# Designing a minibinder for an Acb2/Tad1 hairpin protein

The target is an Acb2/Tad1 hairpin domain-containing protein from an unclassified Curtobacterium.

Target sequence: MSTNVDDIIERLRGRSLTREDAESVIAMVRSRTTADKAPTGDPYRDRAIERFFTASEHEDVVALRDRIIDLGTEITHRVPQGRNQSLALTALEDVQMRGNRGIFAPEHLR

Starting binder: SEAAFEEVFEELAGDPEARASFSVAIAVQRYPGGIFSAEEIVELYKTPEGREEADDILIGFLEKNKDFLESQ

Co-folded model of the target and the binder:
Amino acid sequence: MSTNVDDIIERLRGRSLTREDAESVIAMVRSRTTADKAPTGDPYRDRAIERFFTASEHEDVVALRDRIIDLGTEITHRVPQGRNQSLALTALEDVQMRGNRGIFAPEHLR
Amino acid sequence: SEAAFEEVFEELAGDPEARASFSVAIAVQRYPGGIFSAEEIVELYKTPEGREEADDILIGFLEKNKDFLESQ
Repeated sequence: MSTNVDDIIERLRGRSLTREDAESVIAMVRSRTTADKAPTGDPYRDRAIERFFTASEHEDVVALRDRIIDLGTEITHRVPQGRNQSLALTALEDVQMRGNRGIFAPEHLR
Repeated sequence: SEAAFEEVFEELAGDPEARASFSVAIAVQRYPGGIFSAEEIVELYKTPEGREEADDILIGFLEKNKDFLESQ
């Protein structure tokens, strides 16, 4: 019998997630494919597309990612190569992670 | 890194719920939601407070992505 996602959520709320629950979620995640953006031919933009990859098709995640790719491309163009450029792009990855977390977080963790 | 994940996994041997939760966090870090960095996953699961936070984040992920996950 397939495990219902609602049942898994309730076991997480009770801090009682099982190994079988984890295996079910992992299997569901692995069976999904998210198409990424087609290559544009611009190597700076295409590298940003790869760097800021996400598997989600959630509309807010996709919209946020589009702005992050735009900014990442600009950073690569305008900031000279070096440690500060690298740190800026790393900070942008953290922006993406925090944004995605906020989009998915339950109210008490917002 | 893989070595860091294995070290945390072994530290969780006495906490089966946290081990299960950790396995899910690793699997979802780059797929639907993209909600964890590898470094964050390692750090969160080192403490009971971090494990509770991680479980709450996974709840949010599952709630928002339920239809996507069940579309088989």

Every structure and every effect on binding here is computed rather than measured.

## Step 1

If Glu17→Asp + Glu40→Lys + Phe61→Glu were the only differences from the starting template, would predicted binding remain the same?

Result: No, it would decrease sharply. In helix 2, Asp17 gains hydrogen bonds to the backbone of target Ser16 and Leu17. But the charge reversal in helix 3 costs binder position 40 its salt bridge with target Arg101, and Glu61 in helix 4 makes no steady contact. The binder shifts, and no single substitution can be blamed.

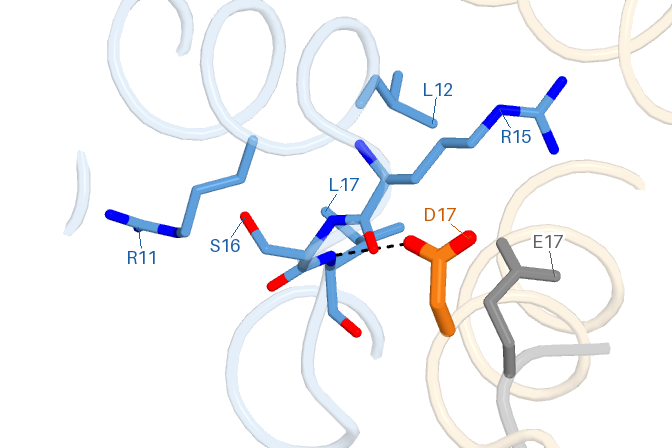
Glu17→Asp near target Arg15, Ser16 and Leu17, with the old side chain gray, the new one orange and target residues blue. Dashes in these pictures mark polar contacts in a single prediction; the text follows the consensus of the predictions, so the two can differ.

## Step 2

Is Gly33→Pro predicted to be a gain-of-affinity substitution?

Result: No, modelled affinity is essentially unchanged. This binder loop position trades a backbone hydrogen bond to target Asn100 for packing against target Phe104, perhaps an even exchange. Glycine stays.

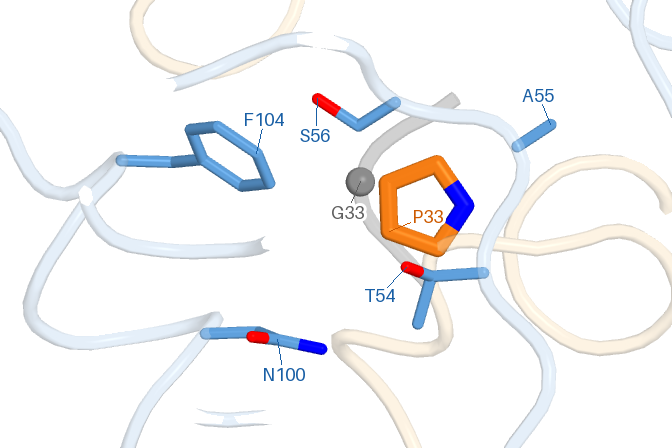
Gly33→Pro with target Thr54, Asn100 and Phe104.

## Step 3

Would Pro32→Phe + Leu69→Phe + Ser71→Glu be considered affinity-maturing?

Result: Yes, predicted affinity matures, and this becomes the template. In helix 2, where proline made no steady contact, Phe32 packs against target Ala55 and Ser56 and bonds backbone to backbone with Ala55. In helix 4, Phe69 keeps target Met28 and Val29, adds Val5 and hydrogen-bonds through its backbone to Arg32. Binder loop position 71 loses its own bond to that arginine. The two rings plausibly help, but neither is tested alone here.

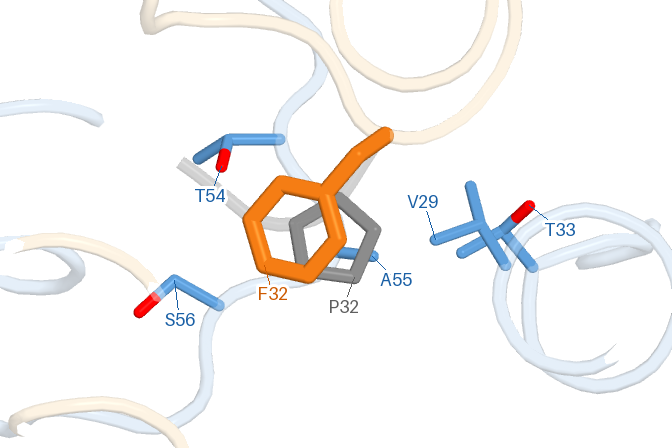
Pro32→Phe near target Ala55 and Ser56, with the old binder laid onto the new pose.

## Step 4

Is Phe36→Ile + Glu70→Asp + Glu71→Leu expected to increase affinity?

Result: No; a large decrease is expected. These binder positions, in loops and at the end of helix 4, only graze the target before and after, so their contacts explain little. Elsewhere, binder residues 31–33 lose backbone hydrogen bonds to target Thr33, Ala55 and Thr54.

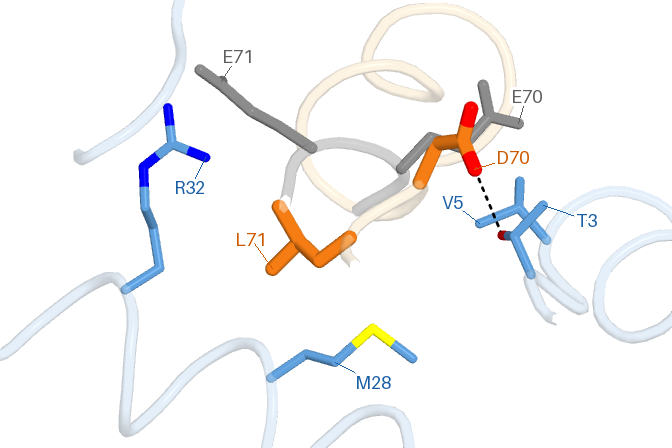
Glu70→Asp + Glu71→Leu near target Val5 and Arg32.

## Step 5

If Ile35→Asn were the only difference from the template, would predicted binding remain the same?

Result: No, it would fall steeply. The binder's loop residue Ile35 packs against target Phe104 and makes a backbone hydrogen bond to Arg101. Asparagine loses both, and the neighboring glycines lose their bonds too. A hydrophobic side chain here probably anchors the loop.

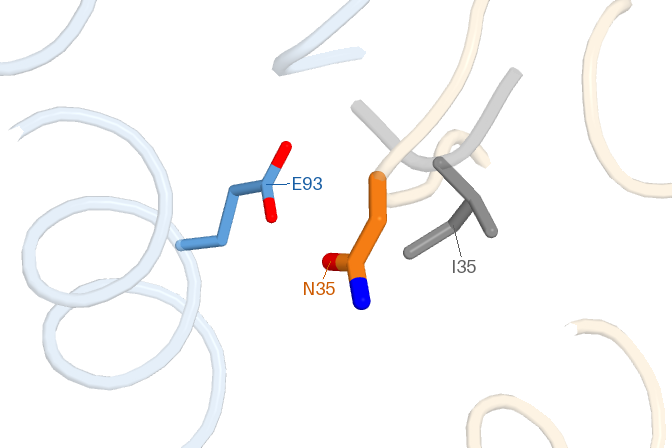
Ile35→Asn near target Glu93, with the old binder laid onto the new pose.

## Step 6

Is Phe32→Met + Ile35→Lys + Phe36→Tyr a gain-of-affinity combination?

Result: No, it greatly reduces predicted affinity. Binder Met32 packs against target Val29 and Ala55 but lacks the backbone bond, and Tyr36 has no steady contact. Binder Lys35 only brushes target Phe104 and the like-charged Arg101, which fits a hydrophobic preference without isolating it.

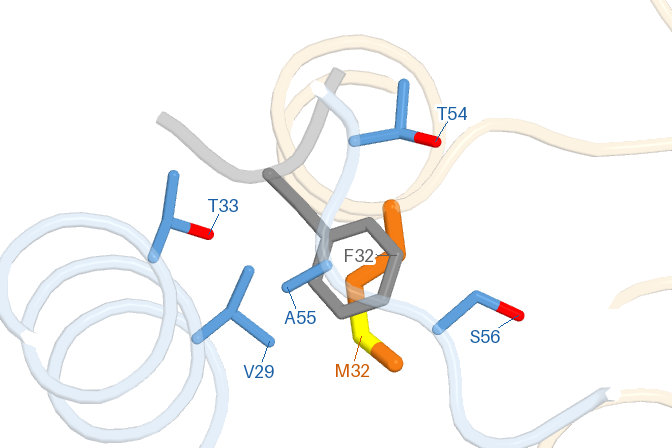
Phe32→Met near target Val29, Ala55 and Ser56.

## Step 7

Would Gly60→Phe be considered an affinity-maturing change?

Result: No, it erodes predicted affinity. The helix 4 glycine scarcely reaches target Phe104, while the ring packs against Phe104, Ala105 and Pro106. Yet binder Phe32 loses its bond to target Ala55, so the new contacts may come at the cost of fit elsewhere.

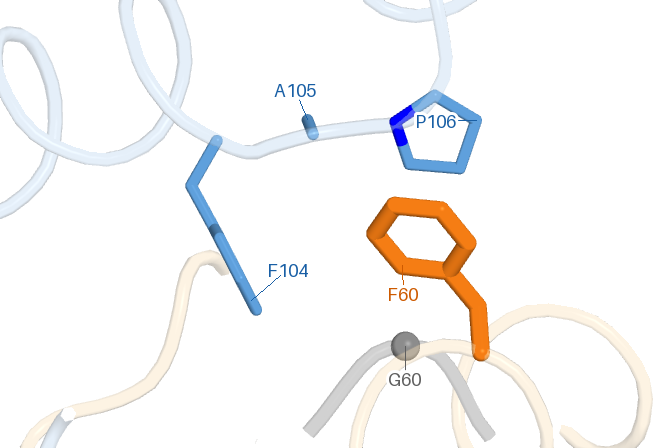
Gly60→Phe with target Phe104, Ala105 and Pro106.

## Step 8

Is Gly60→Asp expected to increase affinity?

Result: No; a decrease is expected. Aspartate finds no steady partner, and binder residues 32–34 lose backbone bonds to the target. Since a ring and a small acid both lose ground, added bulk here may disturb how the binder sits.

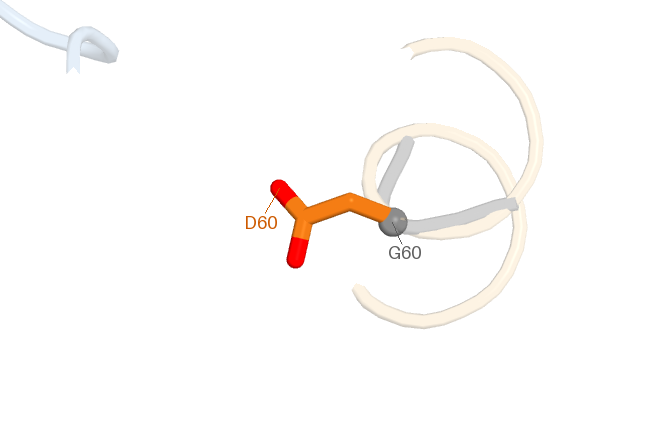
Gly60→Asp, with the old binder laid onto the new pose and no target residue close enough to draw.

## Step 9

If Ser23→Ile + Asp56→Ile + Gly60→Tyr were the only differences from the template, would predicted binding remain the same?

Result: No, it would decrease. Binder Ile23 in helix 2 gains packing against target Ala22, and Tyr60 against Pro106, but binder position 56 in helix 4 lets go of target Leu109. Replacing Gly60 may again contribute.

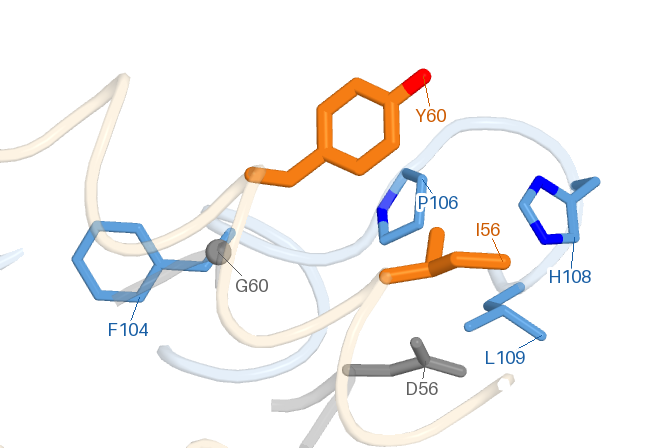
Gly60→Tyr + Asp56→Ile near target Pro106, His108 and Leu109.

## Step 10

Is Val24→Asp + Ala27→Gly + Gly34→Asn a gain-of-affinity combination?

Result: No, predicted affinity drops greatly, and the binder cannot be placed reliably. In the template, helix 2 rests Val24 against target Ala22 and Val25, and Ala27 against Ile26, while the loop's Gly34 bonds to target Asn100. Adding charge and removing a methyl group probably spoil that hydrophobic fit.

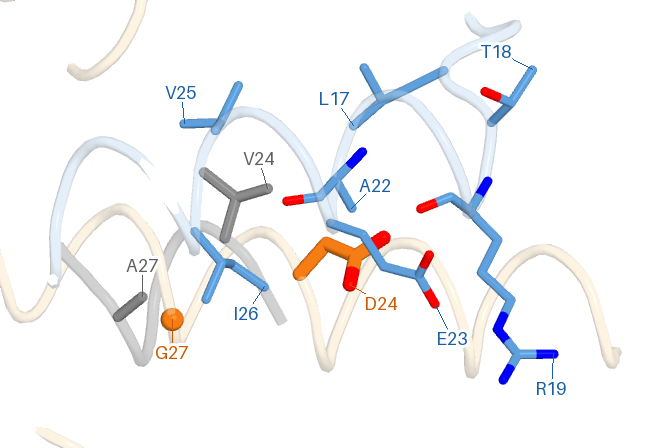
Val24→Asp + Ala27→Gly near target Ala22, Val25 and Ile26, with the variant laid onto the earlier pose.

## Step 11

Would Phe69→Tyr be considered an affinity-maturing change?

Result: No, it erodes modelled affinity. Tyrosine keeps target Met28 and Val29 but loses Val5 and the backbone bond to Arg32. Its hydroxyl probably suits this nonpolar patch poorly.

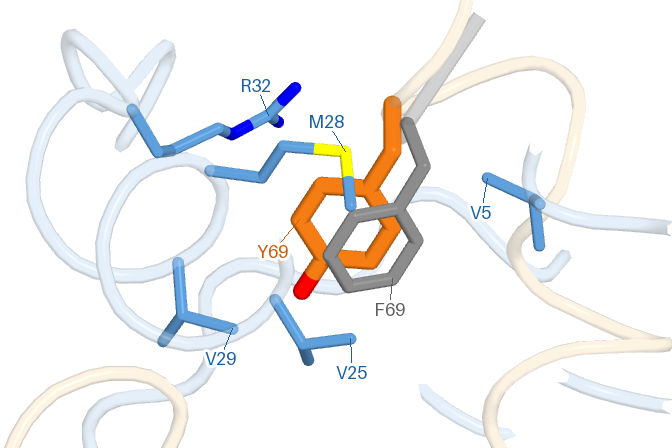
Phe69→Tyr with target Val5, Met28, Val29 and Arg32.

## Step 12

Is Glu71→Arg expected to increase affinity?

Result: Yes, an increase is expected, and this becomes the template. Near the binder's C-terminus, glutamate only skims target Arg32. Arginine bonds to that residue through its backbone and forms a salt bridge with target Glu57, a likely reward for its length and positive charge.

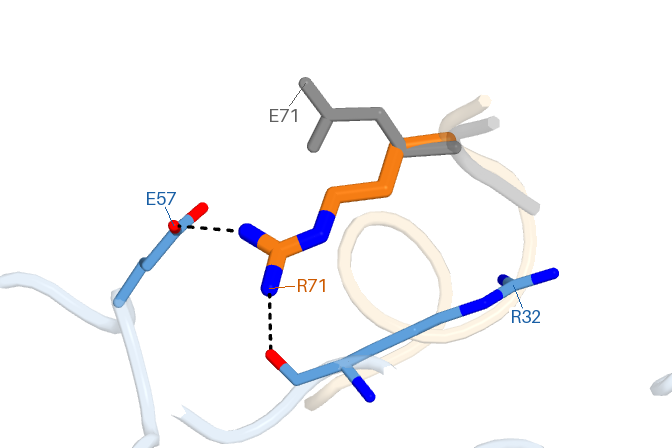
Glu71→Arg with target Arg32 and Glu57.

## Step 13

If Ala20→Tyr + Tyr31→Asn + Gly33→Pro were the only differences from the template, would predicted binding remain the same?

Result: No, it would decrease. In helix 2, Tyr20 adds target Thr18 and Arg19, and Asn31 adds Val29. Binder Pro33 packs against target residues 51–53 but loses glycine's backbone bond to Thr54, and binder Phe32 loses its bond to target Ala55. Those losses may outweigh the extra packing.

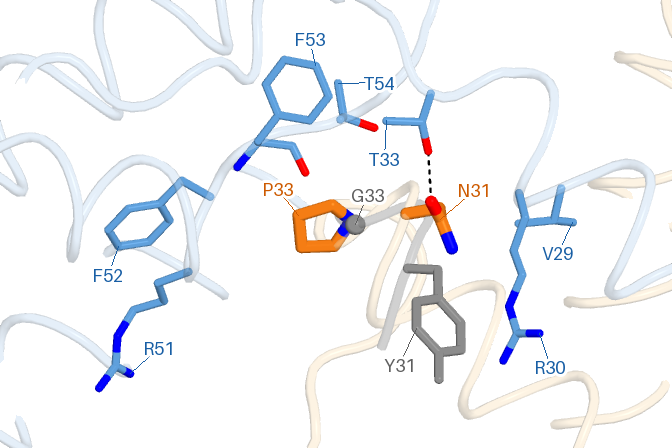
Tyr31→Asn + Gly33→Pro near target Val29, Arg30, Phe53 and Thr54.

## Step 14

Is Ala20→Tyr alone a gain-of-affinity substitution?

Result: No, it sharply reduces predicted affinity, more than it does in combination. The ring again reaches beyond target Leu17 to Thr18 and Arg19, while binder Gly33 and Phe69 lose their backbone bonds. Bulk may nudge helix 2, though the contacts leave the size of the loss unexplained.

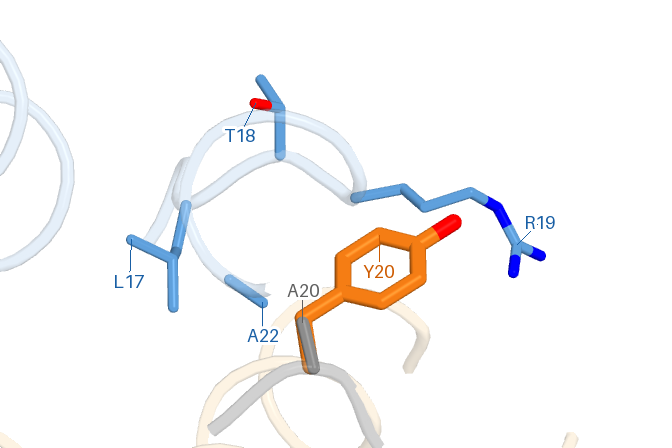
Ala20→Tyr with target Leu17, Thr18 and Arg19.

## Step 15

Would Tyr31→Phe + Ile35→Val + Ser37→Ala be considered affinity-maturing?

Result: No, predicted affinity erodes. Binder Phe31 adds target Val29 and Thr33 and takes over the bond to Ala55. In the binder loop, Val35 keeps target Phe104 but loses the bond to Arg101, and Ala37 draws back from Met97. Both loop glycines lose their bonds, suggesting a looser fit.

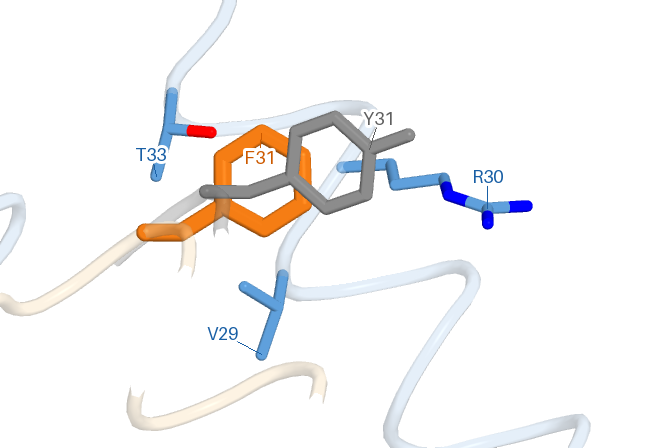
Tyr31→Phe with target Val29, Arg30 and Thr33.

## Step 16

Is Ile35→Thr + Ile57→Trp + Phe69→Leu expected to increase affinity?

Result: No; a large decrease is expected. Binder Thr35 loses target Phe104, which Trp57 in helix 4 now contacts in place of Arg101. The smaller binder Leu69 gives up target Val5, Val25 and the bond to Arg32. Any of these could contribute.

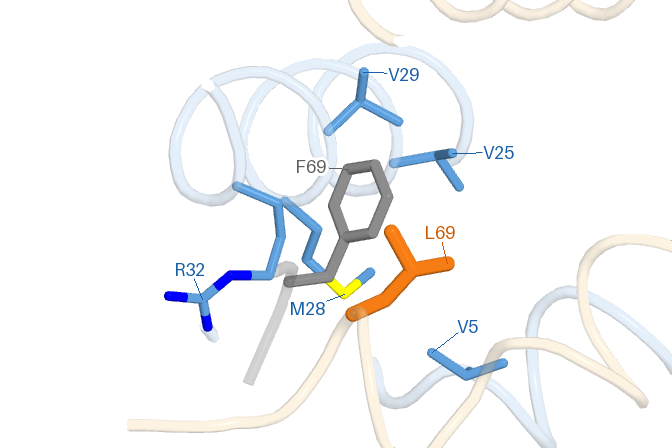
Phe69→Leu with target Val5, Val25, Met28, Val29 and Arg32.

## What does this target want?

The best design comes from step 12 and carries Pro32→Phe + Leu69→Phe + Ser71→Arg. It is predicted to bind far better than the start, with a confidently modelled interface.

Final binder: SEAAFEEVFEELAGDPEARASFSVAIAVQRYFGGIFSAEEIVELYKTPEGREEADDILIGFLEKNKDFFERQ

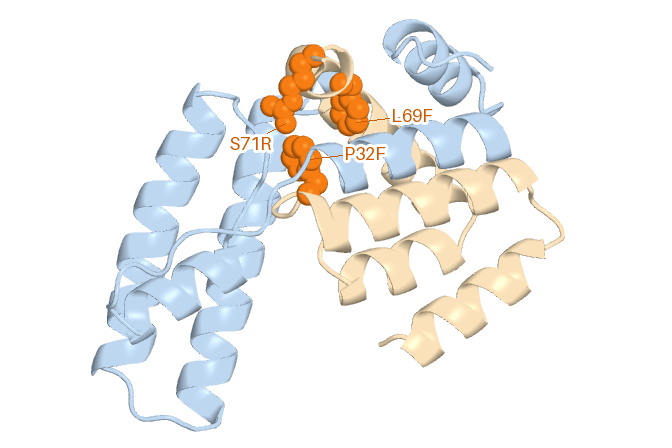
The final complex, with the target pale blue, the binder pale orange and side chains that differ from the start as orange spheres.

The predictions favor hydrophobic anchors: binder Ile35 against target Phe104, and binder Phe69 against target Val5, Val25, Met28 and Val29. They also favor binder Arg71 reaching target Glu57. Less directly, they support Phe32 and small nonpolar residues at binder positions 24 and 27. Binder Glu40, Asp55 and Glu63 pair with target Arg101, Arg15 and Arg13, though none is tested alone.

The predictions disfavor polar replacements at binder positions 35 and 69, a large ring at 20 and the side chains tried at Gly60. Extra packing repeatedly fails to pay when binder residues 32–35 lose backbone hydrogen bonds to target Ala55, Thr54, Asn100 or Arg101.